# Mutating a minibinder against UPF0434 protein FNX44_008430

The target is the bacterial UPF0434 protein FNX44_008430.

Target sequence: MSPDDPLLKILVCPLDKGELLLVEDGDALYNARLRRRYPVVDGIPQLLPSSGEPVSEEEHKRYGDRVGAP

Starting binder: SSTAEAIDLVTQLLMVIAEAMKNPKGNPKDYVEKAKKLIKKILEEDPELKEFIKKLGDRLDEAAKVAGKQSPELKKVLEQIGEVFKEELEKAEQ

Backbone model:
Amino acid sequence: MSPDDPLLKILVCPLDKGELLLVEDGDALYNARLRRRYPVVDGIPQLLPSSGEPVSEEEHKRYGDRVGAP
Amino acid sequence: SSTAEAIDLVTQLLMVIAEAMKNPKGNPKDYVEKAKKLIKKILEEDPELKEFIKKLGDRLDEAAKVAGKQSPELKKVLEQIGEVFKEELEKAEQ
Repeated sequence: MSPDDPLLKILVCPLDKGELLLVEDGDALYNARLRRRYPVVDGIPQLLPSSGEPVSEEEHKRYGDRVGAP
Repeated sequence: SSTAEAIDLVTQLLMVIAEAMKNPKGNPKDYVEKAKKLIKKILEEDPELKEFIKKLGDRLDEAAKVAGKQSPELKKVLEQIGEVFKEELEKAEQ
């Protein structure tokens, strides 16, 4: 998924309706508030709650340092 | 109706939008009808989501303006879905 993809300006996390950050070189969207990552498959983020993965503390810190998420 | 049901409906609406934007070829009528049904159900299940639906519709309108410079098919899909947002929001106000 490209950083310029117009989906990034539209999509939100269905759990809290908050913004998602592009991570993993475009292969996932990340909710820093819930520490939850959704995979991108064929350019379409998989937003079903069951598709979300927990993110480790070390991954969260890594994403926060690079993208400024709280 | 429950919080879990509202989350499921919001998820489905977001996925319909994503699919429509990735496959703008063909007749958008199916995406438009799916979005319409989902917005109606969302606003029935949780009327407080009206502001979320409005914000999402505003994002679609803005994307249509930007995307139209690069893809007339994508612009058309976004405009048609965005009109459904406006129509269903108007009905919910009454």

All structures and binding changes here are computational predictions, not experimental observations.

## Round 1: F52Y

Binder F52, in helix 3, rests against target V12 and K17. In predicted binding, is F52Y an improvement or a regression over the reference, the best design so far?

Prediction: A large regression, so the starting design remains the reference. Y52 keeps both neighbors, but binder L14 loses target V12, and binder M15 loses target L47. Binder R59 also shifts its hydrogen bond from the backbone of target I10 to that of K9. The added hydroxyl may fit poorly here and disturb the surrounding packing.

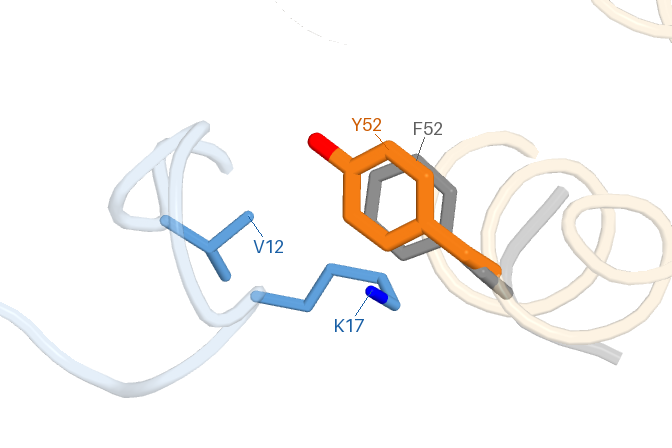
F52Y beside target V12 and K17, with the old side chain gray, the new one orange and target residues blue. Only one of the repeated predictions is pictured each time, with dashes for its possible hydrogen bonds; some don't hold up in repeat predictions, and the text doesn't count them.

## Round 2: K22Q

Binder K22, in helix 1, touches target I44. Would you expect K22Q to help the binder engage the target?

Prediction: Yes, it should help, and this variant becomes the reference. Q22 keeps I44, adds target L7 and G43, and hydrogen-bonds to target D5 and the G43 backbone. Binder M15 gains target Q46, and binder E19 gains target I44. The shorter side chain, with an amide that can both donate and accept hydrogen bonds, seems to suit these loops better than lysine.

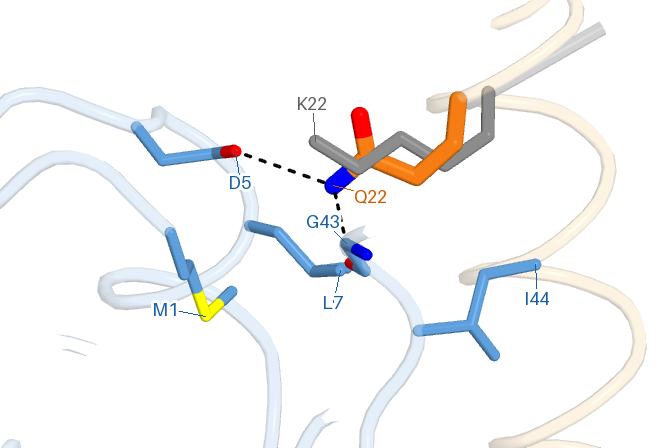
K22Q with target D5, L7, G43 and I44.

## Round 3: E19K

Binder E19, in helix 1, now lies against target I44. Does E19K make the design a weaker binder?

Prediction: Not weaker, just equivalent, and the reference stays. K19 also touches I44. The contact probably uses the nonpolar stretch that both side chains share, leaving the charge unimportant.

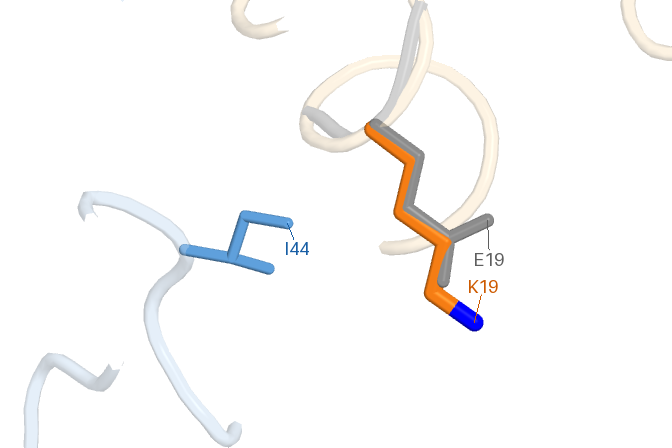
E19K next to target I44.

## Round 4: E5Q/T11A/L14Q

All three positions are in binder helix 1. E5 has no lasting target contact, T11 meets target P14, L47 and L48, and L14 meets target L11, V12, P14 and L47. Would E5Q/T11A/L14Q likely compromise the binder's hold?

Prediction: Unlikely; the hold should tighten, and all three mutations join K22Q in the new reference. Q5 stays off the target, and A11 keeps threonine's partners. Q14 gives up P14 but keeps the rest and hydrogen-bonds to the target V12 backbone. Binder I7 gains target P49 and binder A18 gains target I44, while binder L56 loses target I10.

A smaller residue at 11 may let the helix sit closer, and glutamine may satisfy a backbone group that leucine only covers. No mutation is tested alone, so the credit cannot be assigned.

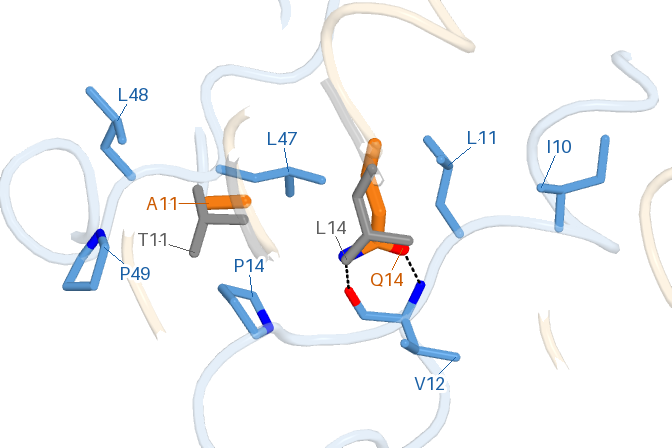
L14Q and T11A among target L11, V12, P14, L47 and L48.

## Round 5: A11W/M15Q/I17F

In binder helix 1, A11 faces target P14, L47 and L48, M15 touches target Q46 and L47, and I17 grazes target L7 and I10. Is A11W/M15Q/I17F expected to weaken or strengthen binding?

Prediction: It weakens binding greatly and is dropped. The variant cannot be placed reliably on the target, so its contacts are unknown. Tryptophan in a space that suits alanine is a plausible cause, but either other mutation could contribute.

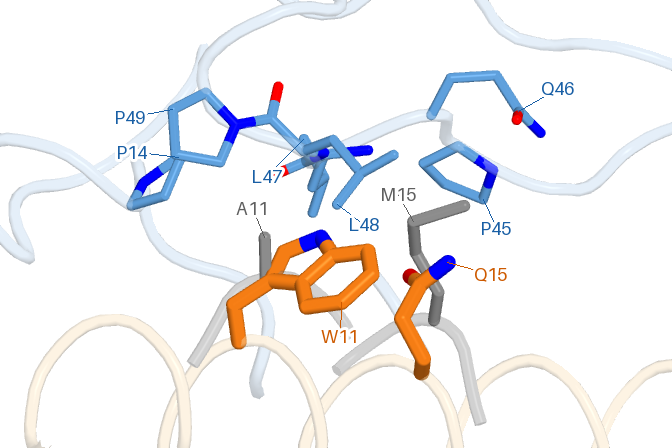
A11W and M15Q near target P14, Q46, L47 and L48.

## Round 6: A11V/A18F/F52P

Binder A11 sits against target P14, L47 and L48, and binder A18 against target L7 and I44. Binder F52 covers target V12 and K17. Is A11V/A18F/F52P a stronger or weaker predicted binder than the reference?

Prediction: Much weaker, so the reference stays. No trustworthy binding arrangement emerges. Phenylalanine may overfill position 18, while proline removes an aromatic contact and could distort helix 3. Valine is a less obvious suspect, since similarly sized threonine fits at 11 in the starting design, but the effects are not separated.

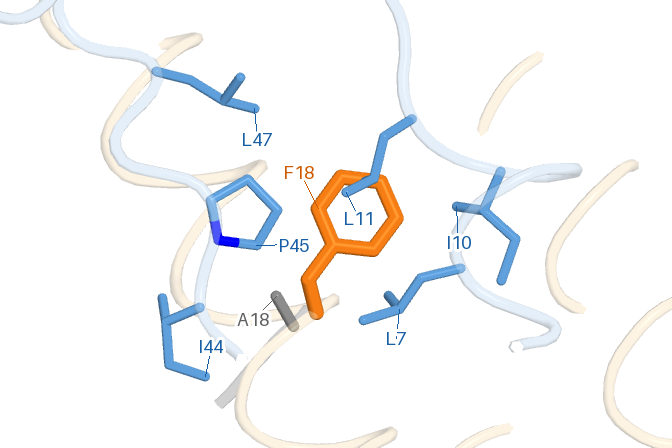
A18F overlaid on the reference complex, near target L7, I10, L11 and I44.

## Round 7: V10I/E62A/Q70I

Binder V10, in helix 1, touches target P14, while E62 and Q70, in helix 3, have no stable target partners. In predicted binding, is V10I/E62A/Q70I an improvement or a regression?

Prediction: Neither; it performs on par and is not kept. Binder I10 retains target P14, and A62 stays clear. Binder I70 reaches target P6, and binder L56 regains target I10. These added hydrophobic contacts may be too peripheral to matter.

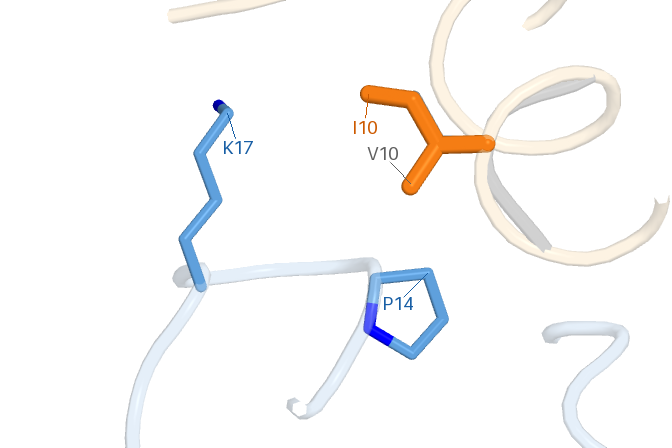
V10I with target P14 and K17.

## Round 8: K55E

Binder K55, in helix 3, makes no persistent contact with the target. Would you expect K55E to help engagement?

Prediction: No, engagement seems unaffected, and the reference is unchanged. E55 also stays off the target, which probably explains why reversing the charge does so little. Binder L56 again picks up target I10 without evident benefit.

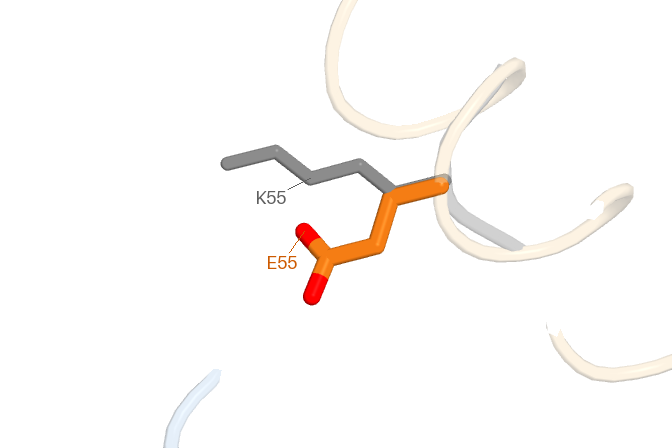
K55E, with no target residue near enough to show.

## Round 9: I7T/K50L/Q80G

Binder I7, in helix 1, lies against target P14, L15 and P49. Binder K50 in helix 3 and Q80 in helix 4 are off the interface. Does I7T/K50L/Q80G make a weaker binder?

Prediction: Not weaker, just equivalent, so it is set aside. T7 keeps all three partners, and L50 and G80 gain none. Threonine branches close to the backbone as isoleucine does, which may preserve the fit despite its polarity.

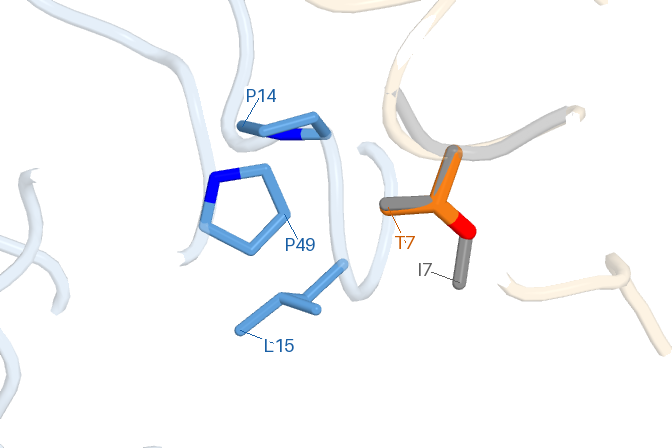
I7T against target P14, L15 and P49.

## Round 10: I7T/L60V/E62A

Binder I7 contacts target P14, L15 and P49. In binder helix 3, L60 leans on target I10, and E62 has no regular target partner. Would I7T/L60V/E62A likely compromise the hold?

Prediction: Unlikely; the hold probably stays the same, as does the reference. T7 again keeps its partners, A62 has none, and the shorter V60 only brushes target I10. Binder M21, R59 and A63 also surround that residue, which may make up for the looser contact.

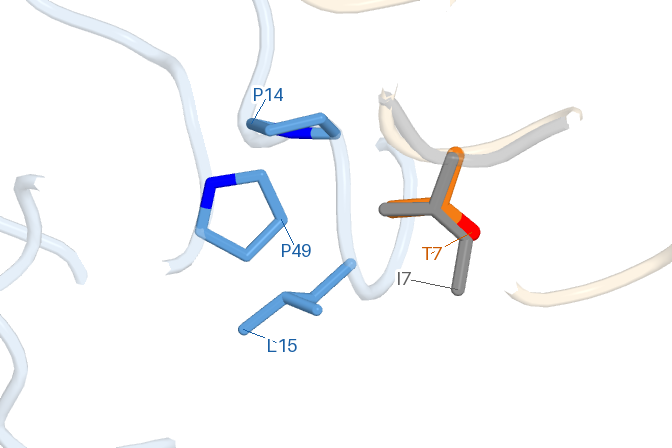
I7T alongside target P14, L15 and P49.

## Round 11: K41I

Binder K41, in helix 2, has no lasting contact with the target. Is K41I expected to weaken or strengthen binding?

Prediction: Neither; it is steady, and the mutation is not kept. I41 does not reach the target either, so its added hydrophobic surface presumably has nothing there to bury.

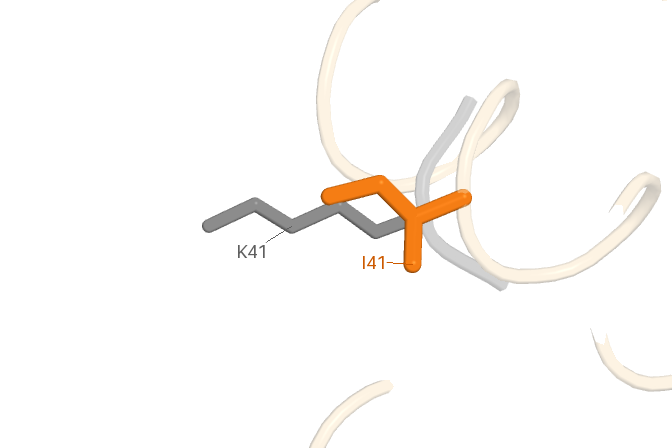
K41I, with no target residue in range.

## Round 12: S2R/I7L/M21S

Binder S2, in a loop, skims target K17. In binder helix 1, I7 meets target P14, L15 and P49, and M21 spans target P6, L7 and I10. Is S2R/I7L/M21S a stronger or weaker predicted binder?

Prediction: Far weaker, and it is discarded. R2 has no stable partner, binder L7 only grazes isoleucine's former partners, and S21 keeps just target L7. Binder Q22 loses its hydrogen bond to the target G43 backbone, and binder R59 again switches from target I10 to K9. Binder I17 and L56 gain target I10, but this does not compensate.

Thinner hydrophobic packing at 7 and 21 is a likely cause, although no mutation is isolated.

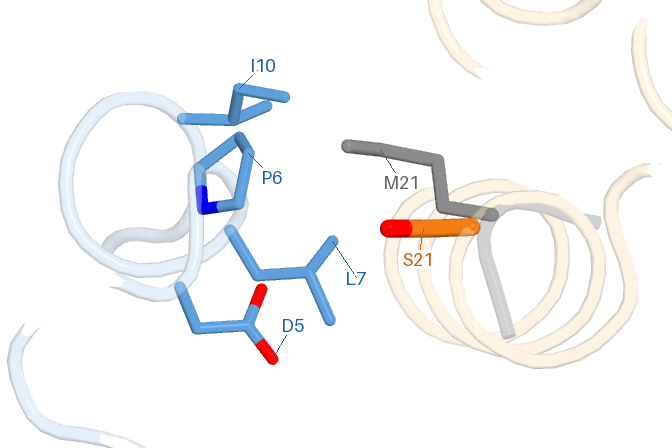
M21S facing target P6, L7 and I10.

## Round 13: Q12K

Binder Q12, in helix 1, makes glancing contact with target L48. In predicted binding, is Q12K an improvement or a regression?

Prediction: Neither; it is on par, and Q12 stays. K12 rests more fully on L48, but a flexible side chain at the edge of the interface probably buries too little surface to count.

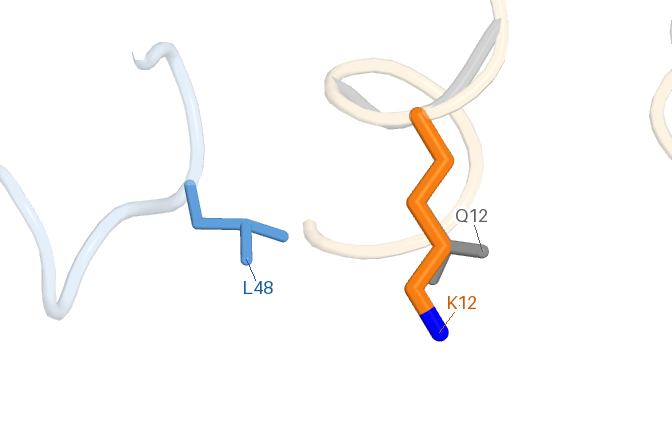
Q12K beside target L48.

## Round 14: Q14W

Binder Q14 touches target L11, V12 and L47 and hydrogen-bonds to the V12 backbone. Would you expect Q14W to help engagement?

Prediction: No, it should hinder engagement severely, so Q14 remains. W14 keeps those contacts, including the hydrogen bond, and adds target I10. Binder Q22 also gains a hydrogen bond to the target D42 backbone. However, binder V10, M15 and M21 lose target P14, Q46 and I10, respectively. The bulky ring seems to make its own contacts at the expense of its neighbors along the helix.

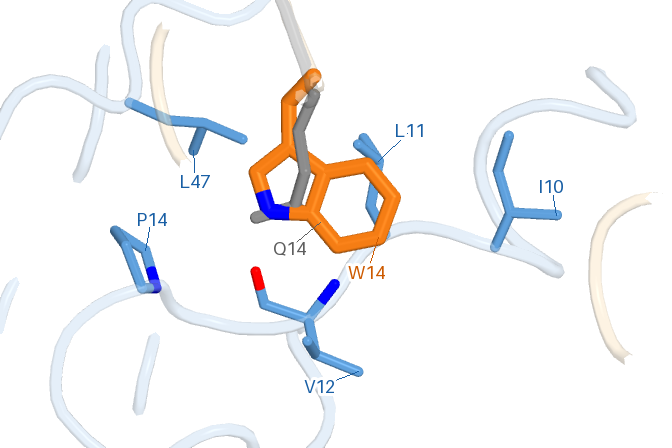
Q14W among target I10, L11, V12, P14 and L47.

## Round 15: V10I

Binder V10 rests on target P14. Does V10I on its own make a weaker binder?

Prediction: Not weaker, just equivalent, and V10 is retained. Binder I10 keeps target P14, binder S2 hydrogen-bonds to target K17, and binder L56 touches target I10. As in round 7, there appears to be room for one more carbon but no reward for it.

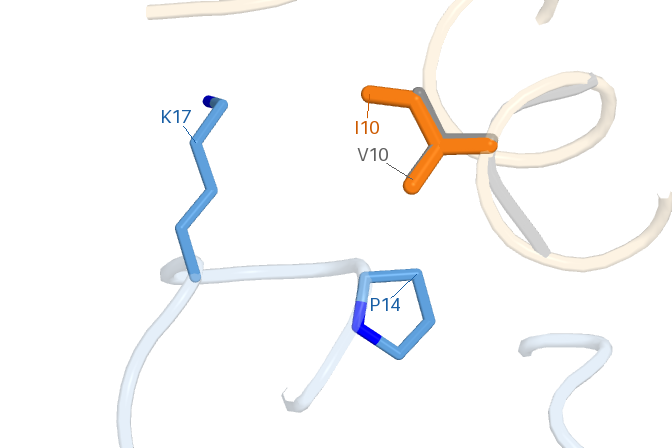
V10I near target P14 and K17.

## Round 16: I7M/Q14W/A18S

Binder I7 contacts target P14, L15 and P49. Binder Q14 meets target L11 and L47 and hydrogen-bonds to the V12 backbone, and binder A18 faces target L7 and I44. Would I7M/Q14W/A18S likely compromise the hold?

Prediction: Yes, likely compromising it badly, so the reference stands. The binder's position on the target becomes too uncertain to assign contacts. Q14W alone is very unfavorable in round 14 and could account for the loss. Whether M7 or the polar S18 adds to it is unknown.

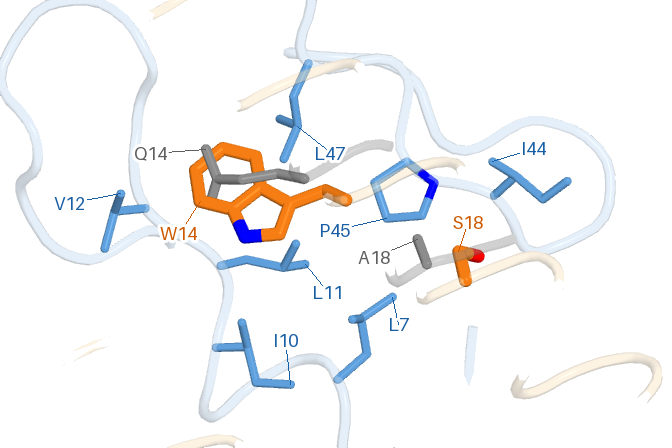
Q14W and A18S near target L7, L11, V12, I44 and L47.

## Round 17: L74M

Binder L74, in helix 4, just reaches target P6. Is L74M expected to weaken or strengthen binding?

Prediction: Neither; it is steady, and L74 stays. M74 touches P6 just as lightly, as might be expected of a similar hydrophobic residue at the rim. Binder Q22 loses its hydrogen bond to the target G43 backbone, suggesting that this bond is not essential by itself.

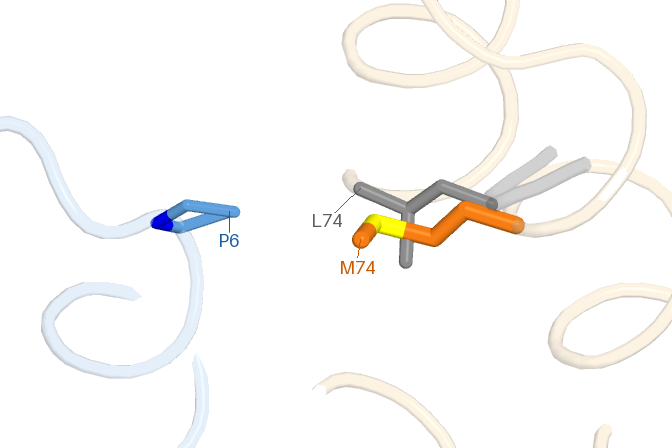
L74M next to target P6.

## The best design and what this target wants

The best design is the round 4 reference, E5Q/T11A/L14Q/K22Q. It is predicted to bind better than the starting design, and its interface is modelled with confidence.

Final binder: SSTAQAIDLVAQLQMVIAEAMQNPKGNPKDYVEKAKKLIKKILEEDPELKEFIKKLGDRLDEAAKVAGKQSPELKKVLEQIGEVFKEELEKAEQ

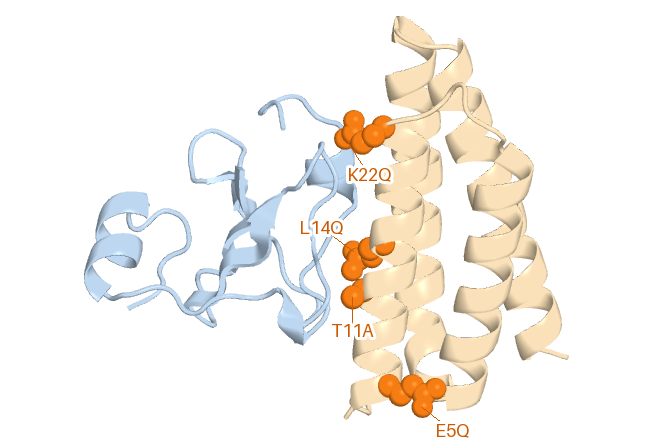
The final complex, with the target pale blue, the binder pale orange and the side chains that differ from the start as orange spheres.

The predictions favor a close fit of binder helix 1 against a mostly hydrophobic target surface. Small alanines at 11 and 18 face target P14/L47/L48 and L7/I44, respectively. Binder I7, V10, M15 and M21 supply nonpolar packing, with threonine tolerated at 7 and isoleucine at 10.

Glutamine suits two binder positions where the target offers polar groups. Q22 reaches target D5 and the G43 backbone, and is the only mutation predicted to help on its own. Q14 reaches the target V12 backbone, though its benefit appears only in combination.

From helix 3, the predictions favor keeping F52 against target V12 and K17, with binder L49 also on K17. Binder R59, L60 and A63 surround target I10, and both variants that move R59's hydrogen bond off that residue's backbone fare poorly.

The clearest things to avoid are tryptophan at 14 and tyrosine at 52. Aromatic residues at 11 or 18, proline at 52 and serine at 21 are also suspect, though each is seen only alongside other mutations. Changing charge or adding hydrophobic surface at the rim or away from the interface brings no predicted gain.